Biochemist: The target is an SCP2 sterol-binding domain-containing protein from a Deltaproteobacteria bacterium, possibly just one domain of it: MVTTFQPTTASAAVEGLPQVFDPAAAAGVEAVILFDLSGREPGQWTVVLHDGTCRVMHGRTMEPTVTLVMDSDVWLAIARGEKSGRDAFMNGEYQVNGDLMFMMRFGKIFPVS

The starting binder is a nanobody, numbered sequentially along its chain: QVQLVESGGGSVQAGGSLRLSCAASGNTLSNYDVGWFRQAPGKEREGVAALFGGGVRAYYADSVKGRFTVSLDNAKNTVYLQMNSLKPEDTALYYCAAWSPSSRGLFLSAGDDKYWGQGTQVTVSA

Predicted starting complex, target first:
């Protein structure tokens, strides 16, 4: 059975990250990812990677090691595979700040096609 | 296969400047995302600055914004890090890296090809 990651809202896309999380790819990774969304679904979510686990909390609950700032529609499109995350970055559609080493591993930690 | 060799490290007093160079061979850097990383004693390696898409977009760590500038000279196949207003906390072994871009994945994912230099030491005294 293959589970397709096709969230219908920006909040569901953040909250669904544990479903696509690969604990083996995250071995030794400690990260606190802040999603700072604007637009149709404004809000903040904190995603914590610790000891091979992935947890999502609403709000800014910890000091982030990586911050992602974007319009919620941009995030939803990226999460659904309708927009390339790299292309969005190159076009200035989101901002990333913090741990670049982690960002280079992001695609293996959250393997979506 | 890409080989990366850093140079330009050294000792400098706080407030000073250094320019690091990273010469590449084996392939052109324009085919890769490139960047500078550093590791201070007892700390994990961290990203300092990077160029994506041959310099279309730059990334800088908050701790170095406004002080450091990354650039790429395609003709010399060399990436540079200009470090100004240096502080003792900038003391570290600085590494150059190049990695294949990935158009897949949620954000700024690297592809499978990653190359690292051996590093050049930067020491900033108070």

How does it sit on the target?

Structural biologist: Both the structures and the changes in binding come from computation, not measurement. The binder's CDR3 reaches into a hydrophobic pocket, where its F107 meets target F35, L68, M70, W75, I78, Y94 and F106, and its L106 lies against target W75, I78, F110 and V112. In CDR2, binder F52 and R57 rest on the target helix bearing F89 and M90. Binder F37, W99 and A110 cover target M104 on another helix, and D33 in CDR1 forms a salt bridge with target R86.

Biochemist: What happens with G105A, in the binder's CDR3?

Structural biologist: It is predicted to be tolerated. Glycine grazes target G85 and V112, while alanine grazes target G85 and G107, and binder S109 gains a hydrogen bond to the backbone of target M104. The methyl group seems to fit without adding much, so the starting design stays.

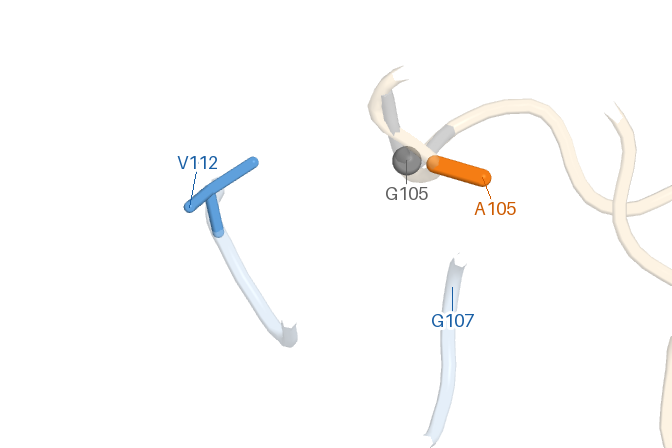
Close-up of G105A near target G107 and V112, with the old side chain gray, the new one orange and target residues blue. Dashes in these pictures mark polar contacts in a single prediction; only those that persist from model to model count as bonds in the text.

Biochemist: And G53V, in CDR2?

Structural biologist: Computed binding goes down. Both residues only brush target R86 and M90, so the contacts don't explain it. A branched side chain may suit this loop poorly.

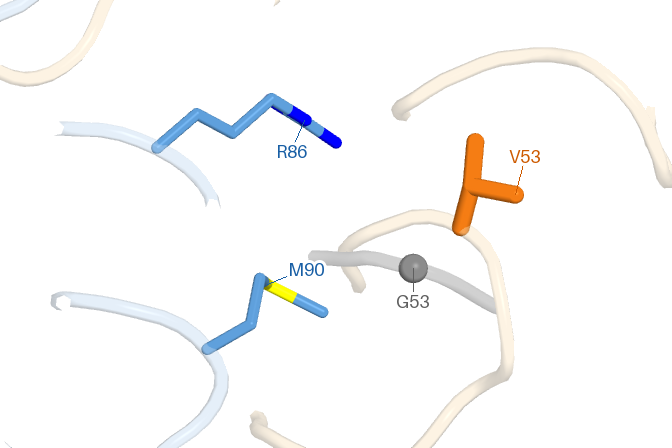
Close-up of G53V with target R86 and M90.

Biochemist: Further along CDR2, what does Y59V do?

Structural biologist: Predicted affinity is about the same. Tyrosine hydrogen-bonds to the backbone of target G98 and leans on L100. Valine gives up that bond but touches target F89 as well as L100. Other contacts come and go, perhaps evening out, and the replacement isn't kept.

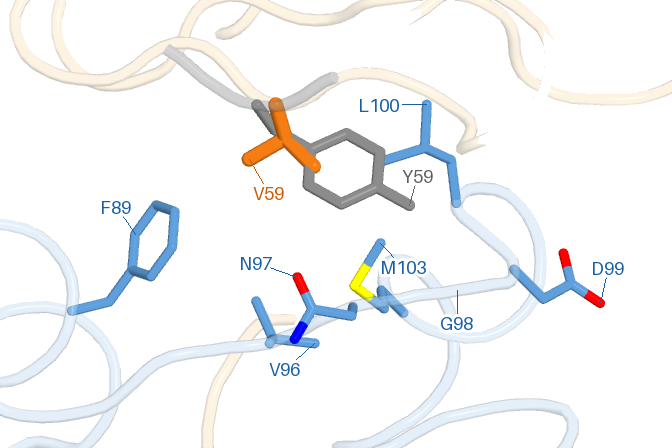
Close-up of Y59V with target F89, G98, L100 and their neighbors.

Biochemist: Suppose Y59A comes with L106V and S109P in CDR3?

Structural biologist: That mutant is a poorer predicted binder. Alanine loses the bond to target G98. The shorter valine keeps target I78 and finds F106, but leaves W75, F110 and V112. Proline rests against target R86 and cannot make serine's hydrogen bond to target G107. Any of these could contribute.

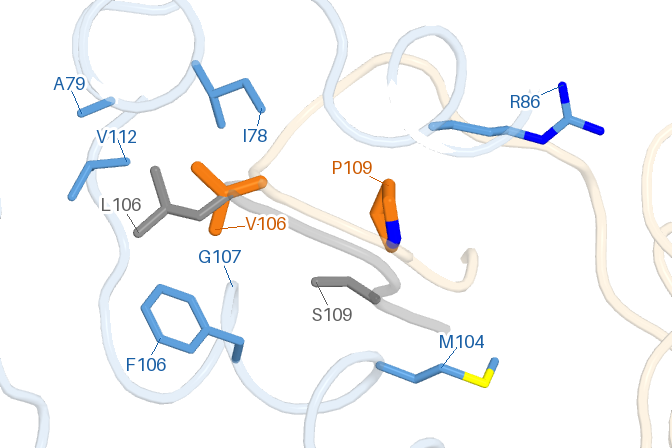
Close-up of L106V and S109P with target residues including I78, R86, F106 and G107.

Biochemist: How about F52V and R57T in CDR2, with A110W in CDR3?

Structural biologist: The modelled interaction gets much weaker. Valine loses the ring's contacts with target F89 and M90. Threonine has no lasting contact, whereas arginine lies along target F89 and hydrogen-bonds to its backbone and to Q95. Tryptophan still touches target M104, but without alanine's backbone bond. Uncovering F89 and M90 is a plausible cause, though the replacements can't be separated.

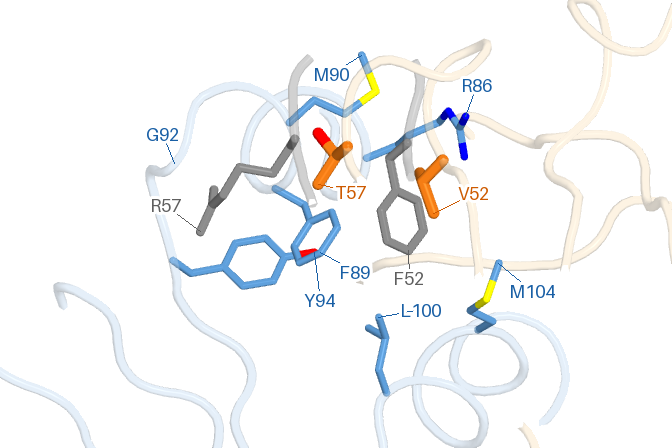
Close-up of R57T and F52V with target residues including F89, M90 and Y94.

Biochemist: What about L108W, in CDR3?

Structural biologist: It is expected to enhance affinity. Leucine touches only target F89. Tryptophan spreads across target R86, F89, M103 and M104, hydrogen-bonds to Y94 and makes a backbone bond with G107. Binder L106 also gains a backbone bond with target F110. The broad ring, with its hydrogen-bond donor, probably fills the space between the helices better. This becomes the best design so far.

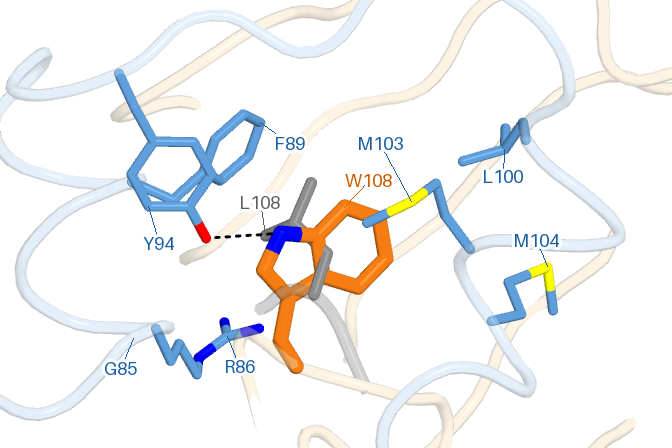
Close-up of L108W with target residues including R86, F89, Y94, M103 and M104.

Biochemist: On that design, what follows from R104G, W108L and D113Y, all in CDR3?

Structural biologist: They are predicted to be damaging together. Returning to leucine removes tryptophan's hydrogen bonds and leaves it only target F89. Glycine loses arginine's faint contact with target G107, and neither residue at binder position 113 engages the target. The lost ring is the visible change, but it need not be the whole cause.

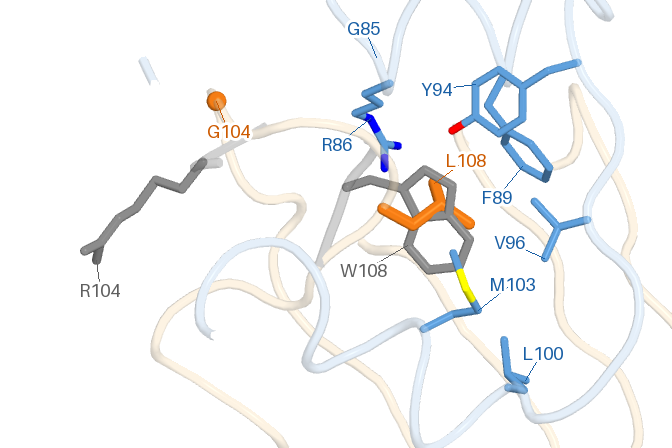
Close-up of W108L and R104G with target residues including R86, F89 and Y94.

Biochemist: And S109D alone, next to the binder's W108?

Structural biologist: This is expected to reduce affinity. Serine lies against target R105. Aspartate adds contact with target M104 and G107 and a hydrogen bond to the backbone of K108, so the contacts don't account for the decline. A charge may be hard to accommodate in this arrangement of the loop.

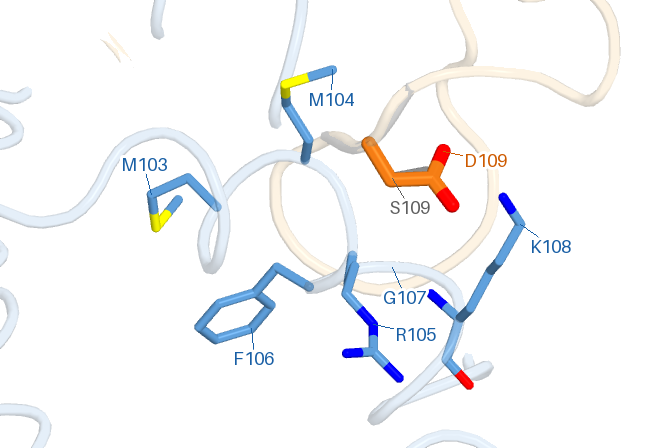
Close-up of S109D with target M103 through K108.

Biochemist: What if R57N in CDR2 joins S102T and S109P in CDR3?

Structural biologist: Computed binding drops sharply. In the best design so far, binder R57 lies along target F89 and bonds to the backbones of F89 and Y94. Asparagine bonds to the backbone of target M90 instead. Threonine loses a light touch on target R86, and proline leaves target R105. Binder V56 and Y59 lose their hold on target M90 and G98 respectively, suggesting a looser CDR2, with no single replacement clearly responsible.

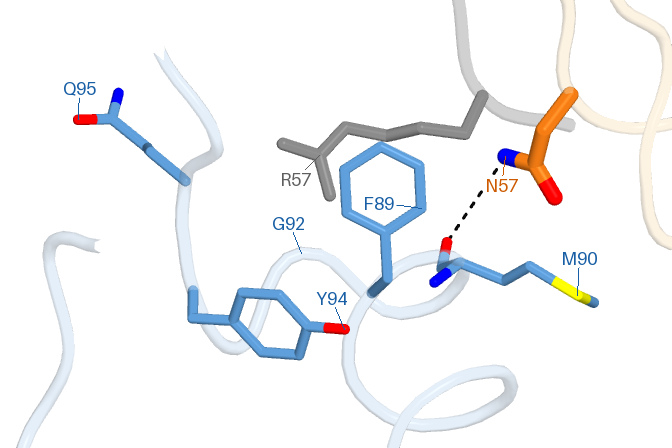
Close-up of R57N with target F89, M90, G92, Y94 and Q95.

Biochemist: How does R57K fare with W108L and, in CDR3, K114I?

Structural biologist: The modelled interaction is essentially unchanged. Lysine lies against target F89 and M90 without arginine's hydrogen bonds, and leucine covers just target F89 and V96. Isoleucine removes a positive charge near target K108, which might offset those losses. The best design so far stays as it is.

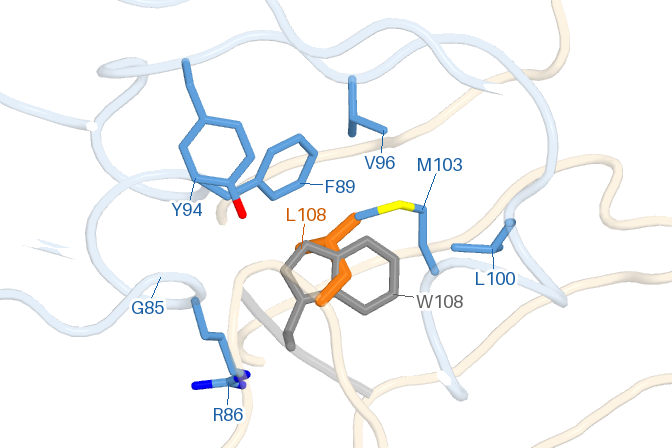
Close-up of W108L with target residues including F89, Y94 and V96.

Biochemist: What does S103R do in CDR3?

Structural biologist: It gives a poorer predicted binder. Serine skims target S84 and R86, and arginine forms a salt bridge with target D87. However, binder W108 loses its bonds to target Y94 and G107, and binder L106 its bond to target F110. The new bridge may come at the expense of the loop's fit.

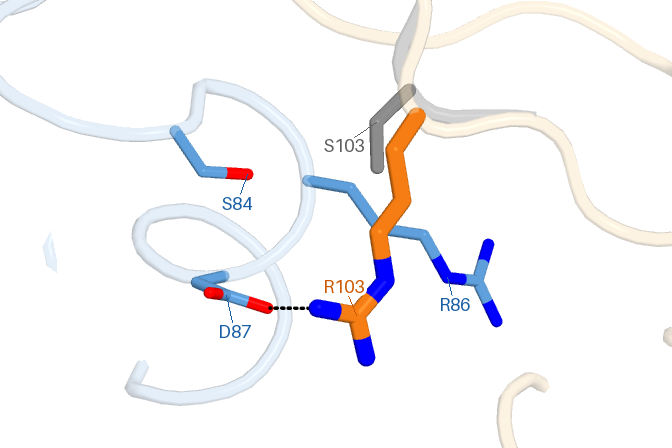
Close-up of S103R with target S84, R86 and D87.

Biochemist: And R104G, W108L and S109D together?

Structural biologist: The combination is predicted to be advantageous, and becomes the best design so far. Glycine makes no lasting contact and leucine again touches only target F89. Aspartate, though, rests on target M104 and hydrogen-bonds to the backbones of target F106 and G107, while binder F107 gains target M103.

Biochemist: Why would that differ from S109D alone?

Structural biologist: Perhaps a smaller neighbor and a flexible glycine let the aspartate settle against the target's backbone. R104G and W108L score lower when accompanied by D113Y instead, so the predicted gain seems to depend on the combination.

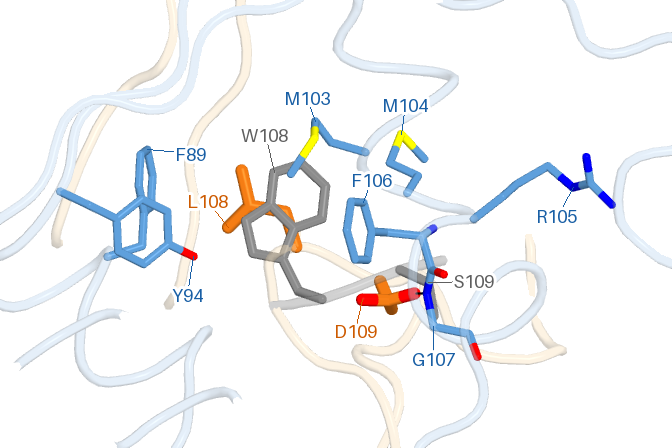
Close-up of W108L and S109D with target residues including F89, M104, F106 and G107.

Biochemist: From there, what about D33T in CDR1, with F52I and Y59F in CDR2?

Structural biologist: They are expected to reduce affinity greatly. Threonine cannot keep the salt bridge with target R86. Isoleucine holds target F89 but loses M90. Phenylalanine meets target F89, V96 and L100, yet lacks the hydroxyl for the bond to G98. Since Y59V is tolerated earlier without that bond, the other replacements are likelier causes, though neither is isolated.

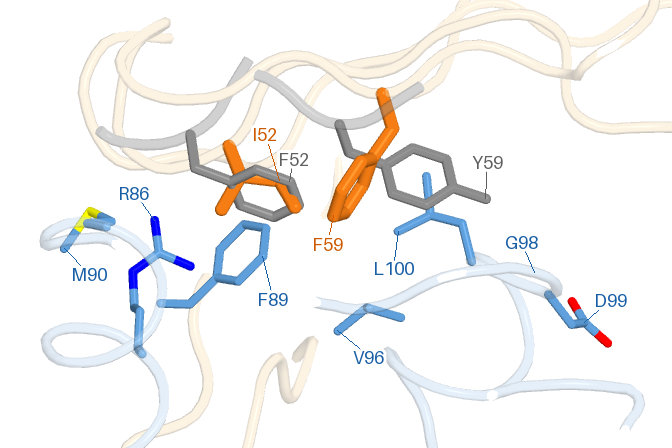
Close-up of Y59F and F52I with target residues including F89, M90, G98 and L100.

Biochemist: What does S103R do in this version of CDR3?

Structural biologist: Here it is predicted to be tolerated, and serine stays. Neither residue has a stable contact with the target. The bridge to target D87 doesn't form, and binder W108 is no longer there to be disturbed, which may explain the difference.

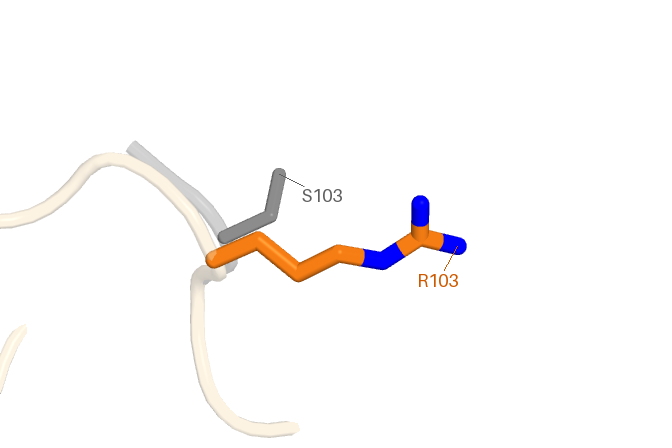
Close-up of S103R, with no target residue near enough to be drawn.

Biochemist: Back in CDR2, how does G53S do?

Structural biologist: Computed binding holds level, so glycine remains. Serine turns glancing contacts into a hydrogen bond with target R86 and firmer contact with M90. A small polar group apparently fits, but an exposed bond may gain little over bonding to water.

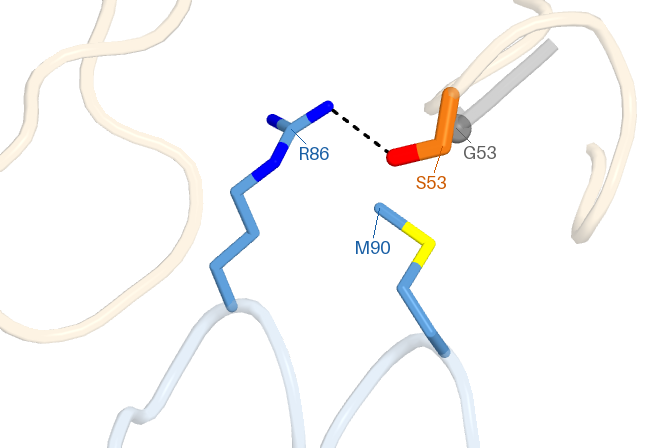
Close-up of G53S with target R86 and M90.

Biochemist: And R57Q?

Structural biologist: The mutant is an equally good predicted binder and isn't carried forward. Glutamine loses arginine's contacts with target Y94 and M90, but still lies along F89 and bonds to its backbone. Reaching F89 may matter more than carrying a charge, which fits the mutants with lysine and with the shorter threonine and asparagine.

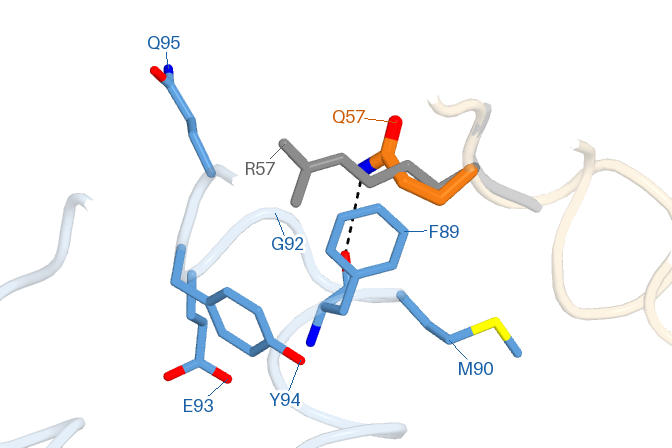
Close-up of R57Q with target residues including F89, M90 and Y94.

Biochemist: What comes of G53N with F107E and L108Q?

Structural biologist: The modelled interaction becomes far weaker, and the binder shifts on the target. Binder F107 fills the pocket lined by target L68, M70, W75, I78, Y94, M103 and F106, whereas glutamate merely grazes target K108. Glutamine loses target F89, and asparagine rests on target M90. A hydrophobic pocket is a poor home for a charge, so F107E is the natural suspect, though it isn't tested alone.

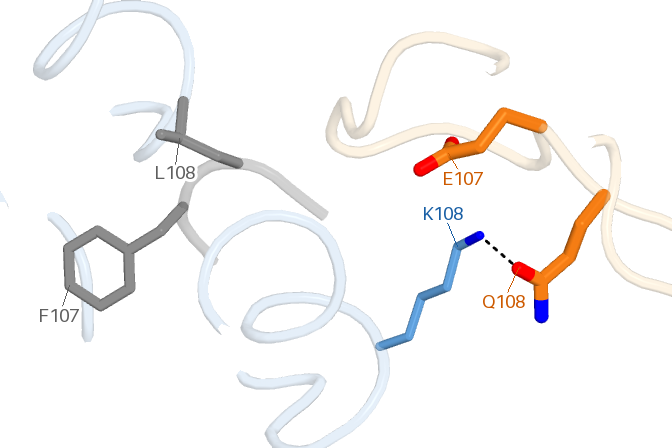
Close-up of F107E and L108Q with target K108, the old binder laid onto the new pose.

Biochemist: What about D112E, in CDR3?

Structural biologist: Predicted affinity hardly moves, and aspartate stays. By now it only skirts target K108, and the longer glutamate makes no lasting contact, so this position seems peripheral.

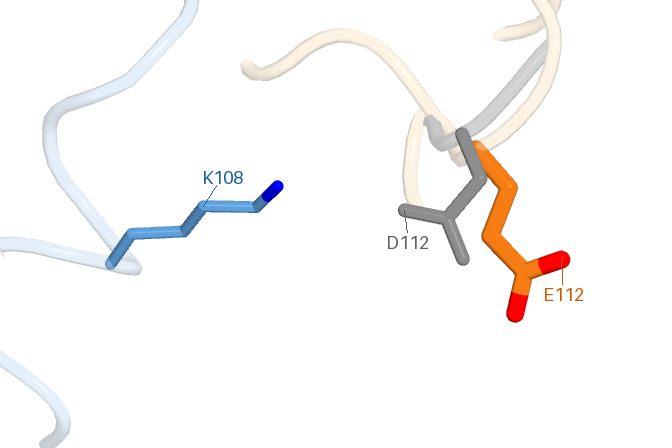
Close-up of D112E with target K108.

Biochemist: And its neighbor, D113I?

Structural biologist: That is predicted to be severely damaging. Aspartate has no stable contact with the target and isoleucine gains one with target M104, so the contacts offer no explanation. The aspartate may help shape CDR3, which would also fit the decline in the mutant carrying D113Y.

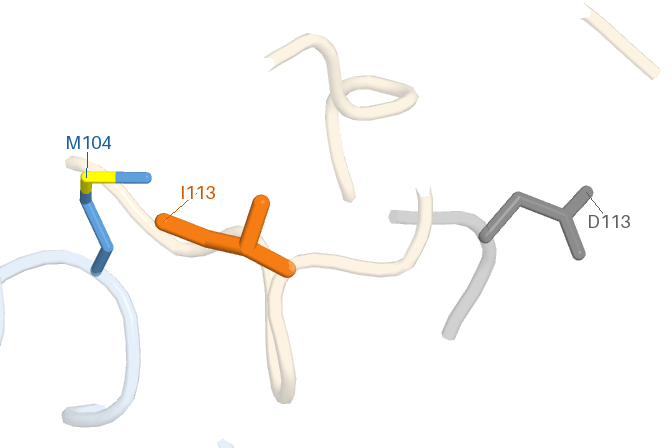
Close-up of D113I with target M104, the old binder laid onto the new pose.

Biochemist: Which design comes out best overall?

Structural biologist: The one from R104G, W108L and S109D. Since leucine is restored, it differs from the start only by R104G and S109D. It is a far better predicted binder than the start, with a confidently modelled interface, and its sequence is: QVQLVESGGGSVQAGGSLRLSCAASGNTLSNYDVGWFRQAPGKEREGVAALFGGGVRAYYADSVKGRFTVSLDNAKNTVYLQMNSLKPEDTALYYCAAWSPSSGGLFLDAGDDKYWGQGTQVTVSA

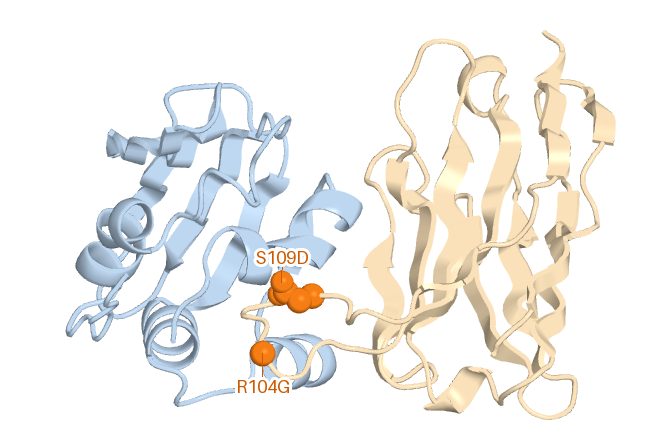
The whole final complex, with the target pale blue, the binder pale orange and side chains that differ from the start as orange spheres.

Biochemist: So what does this target want from a binder?

Structural biologist: The predictions favor a hydrophobic CDR3 tip, with binder F107 in the pocket around target W75, I78 and Y94, and binder L106 beside it. They favor either tryptophan at binder position 108 with serine at 109, or, better, leucine there with G104 and a D109 that bonds to the target's backbone.

Around that center, the favored designs keep binder F52 over target F89 and M90, a long polar side chain at binder position 57 reaching target F89, and binder D33 paired with target R86, although the evidence for F52 and D33 comes only from combined replacements. Binder F37, W99 and A110 cover target M104.

The predictions argue against a charged or polar CDR3 tip, valine at binder position 53, D109 beside W108 in the binder, and a hydrophobic replacement for binder D113. An added hydrogen bond or salt bridge doesn't reliably raise computed binding, and its value seems to depend on how the rest of the loop sits.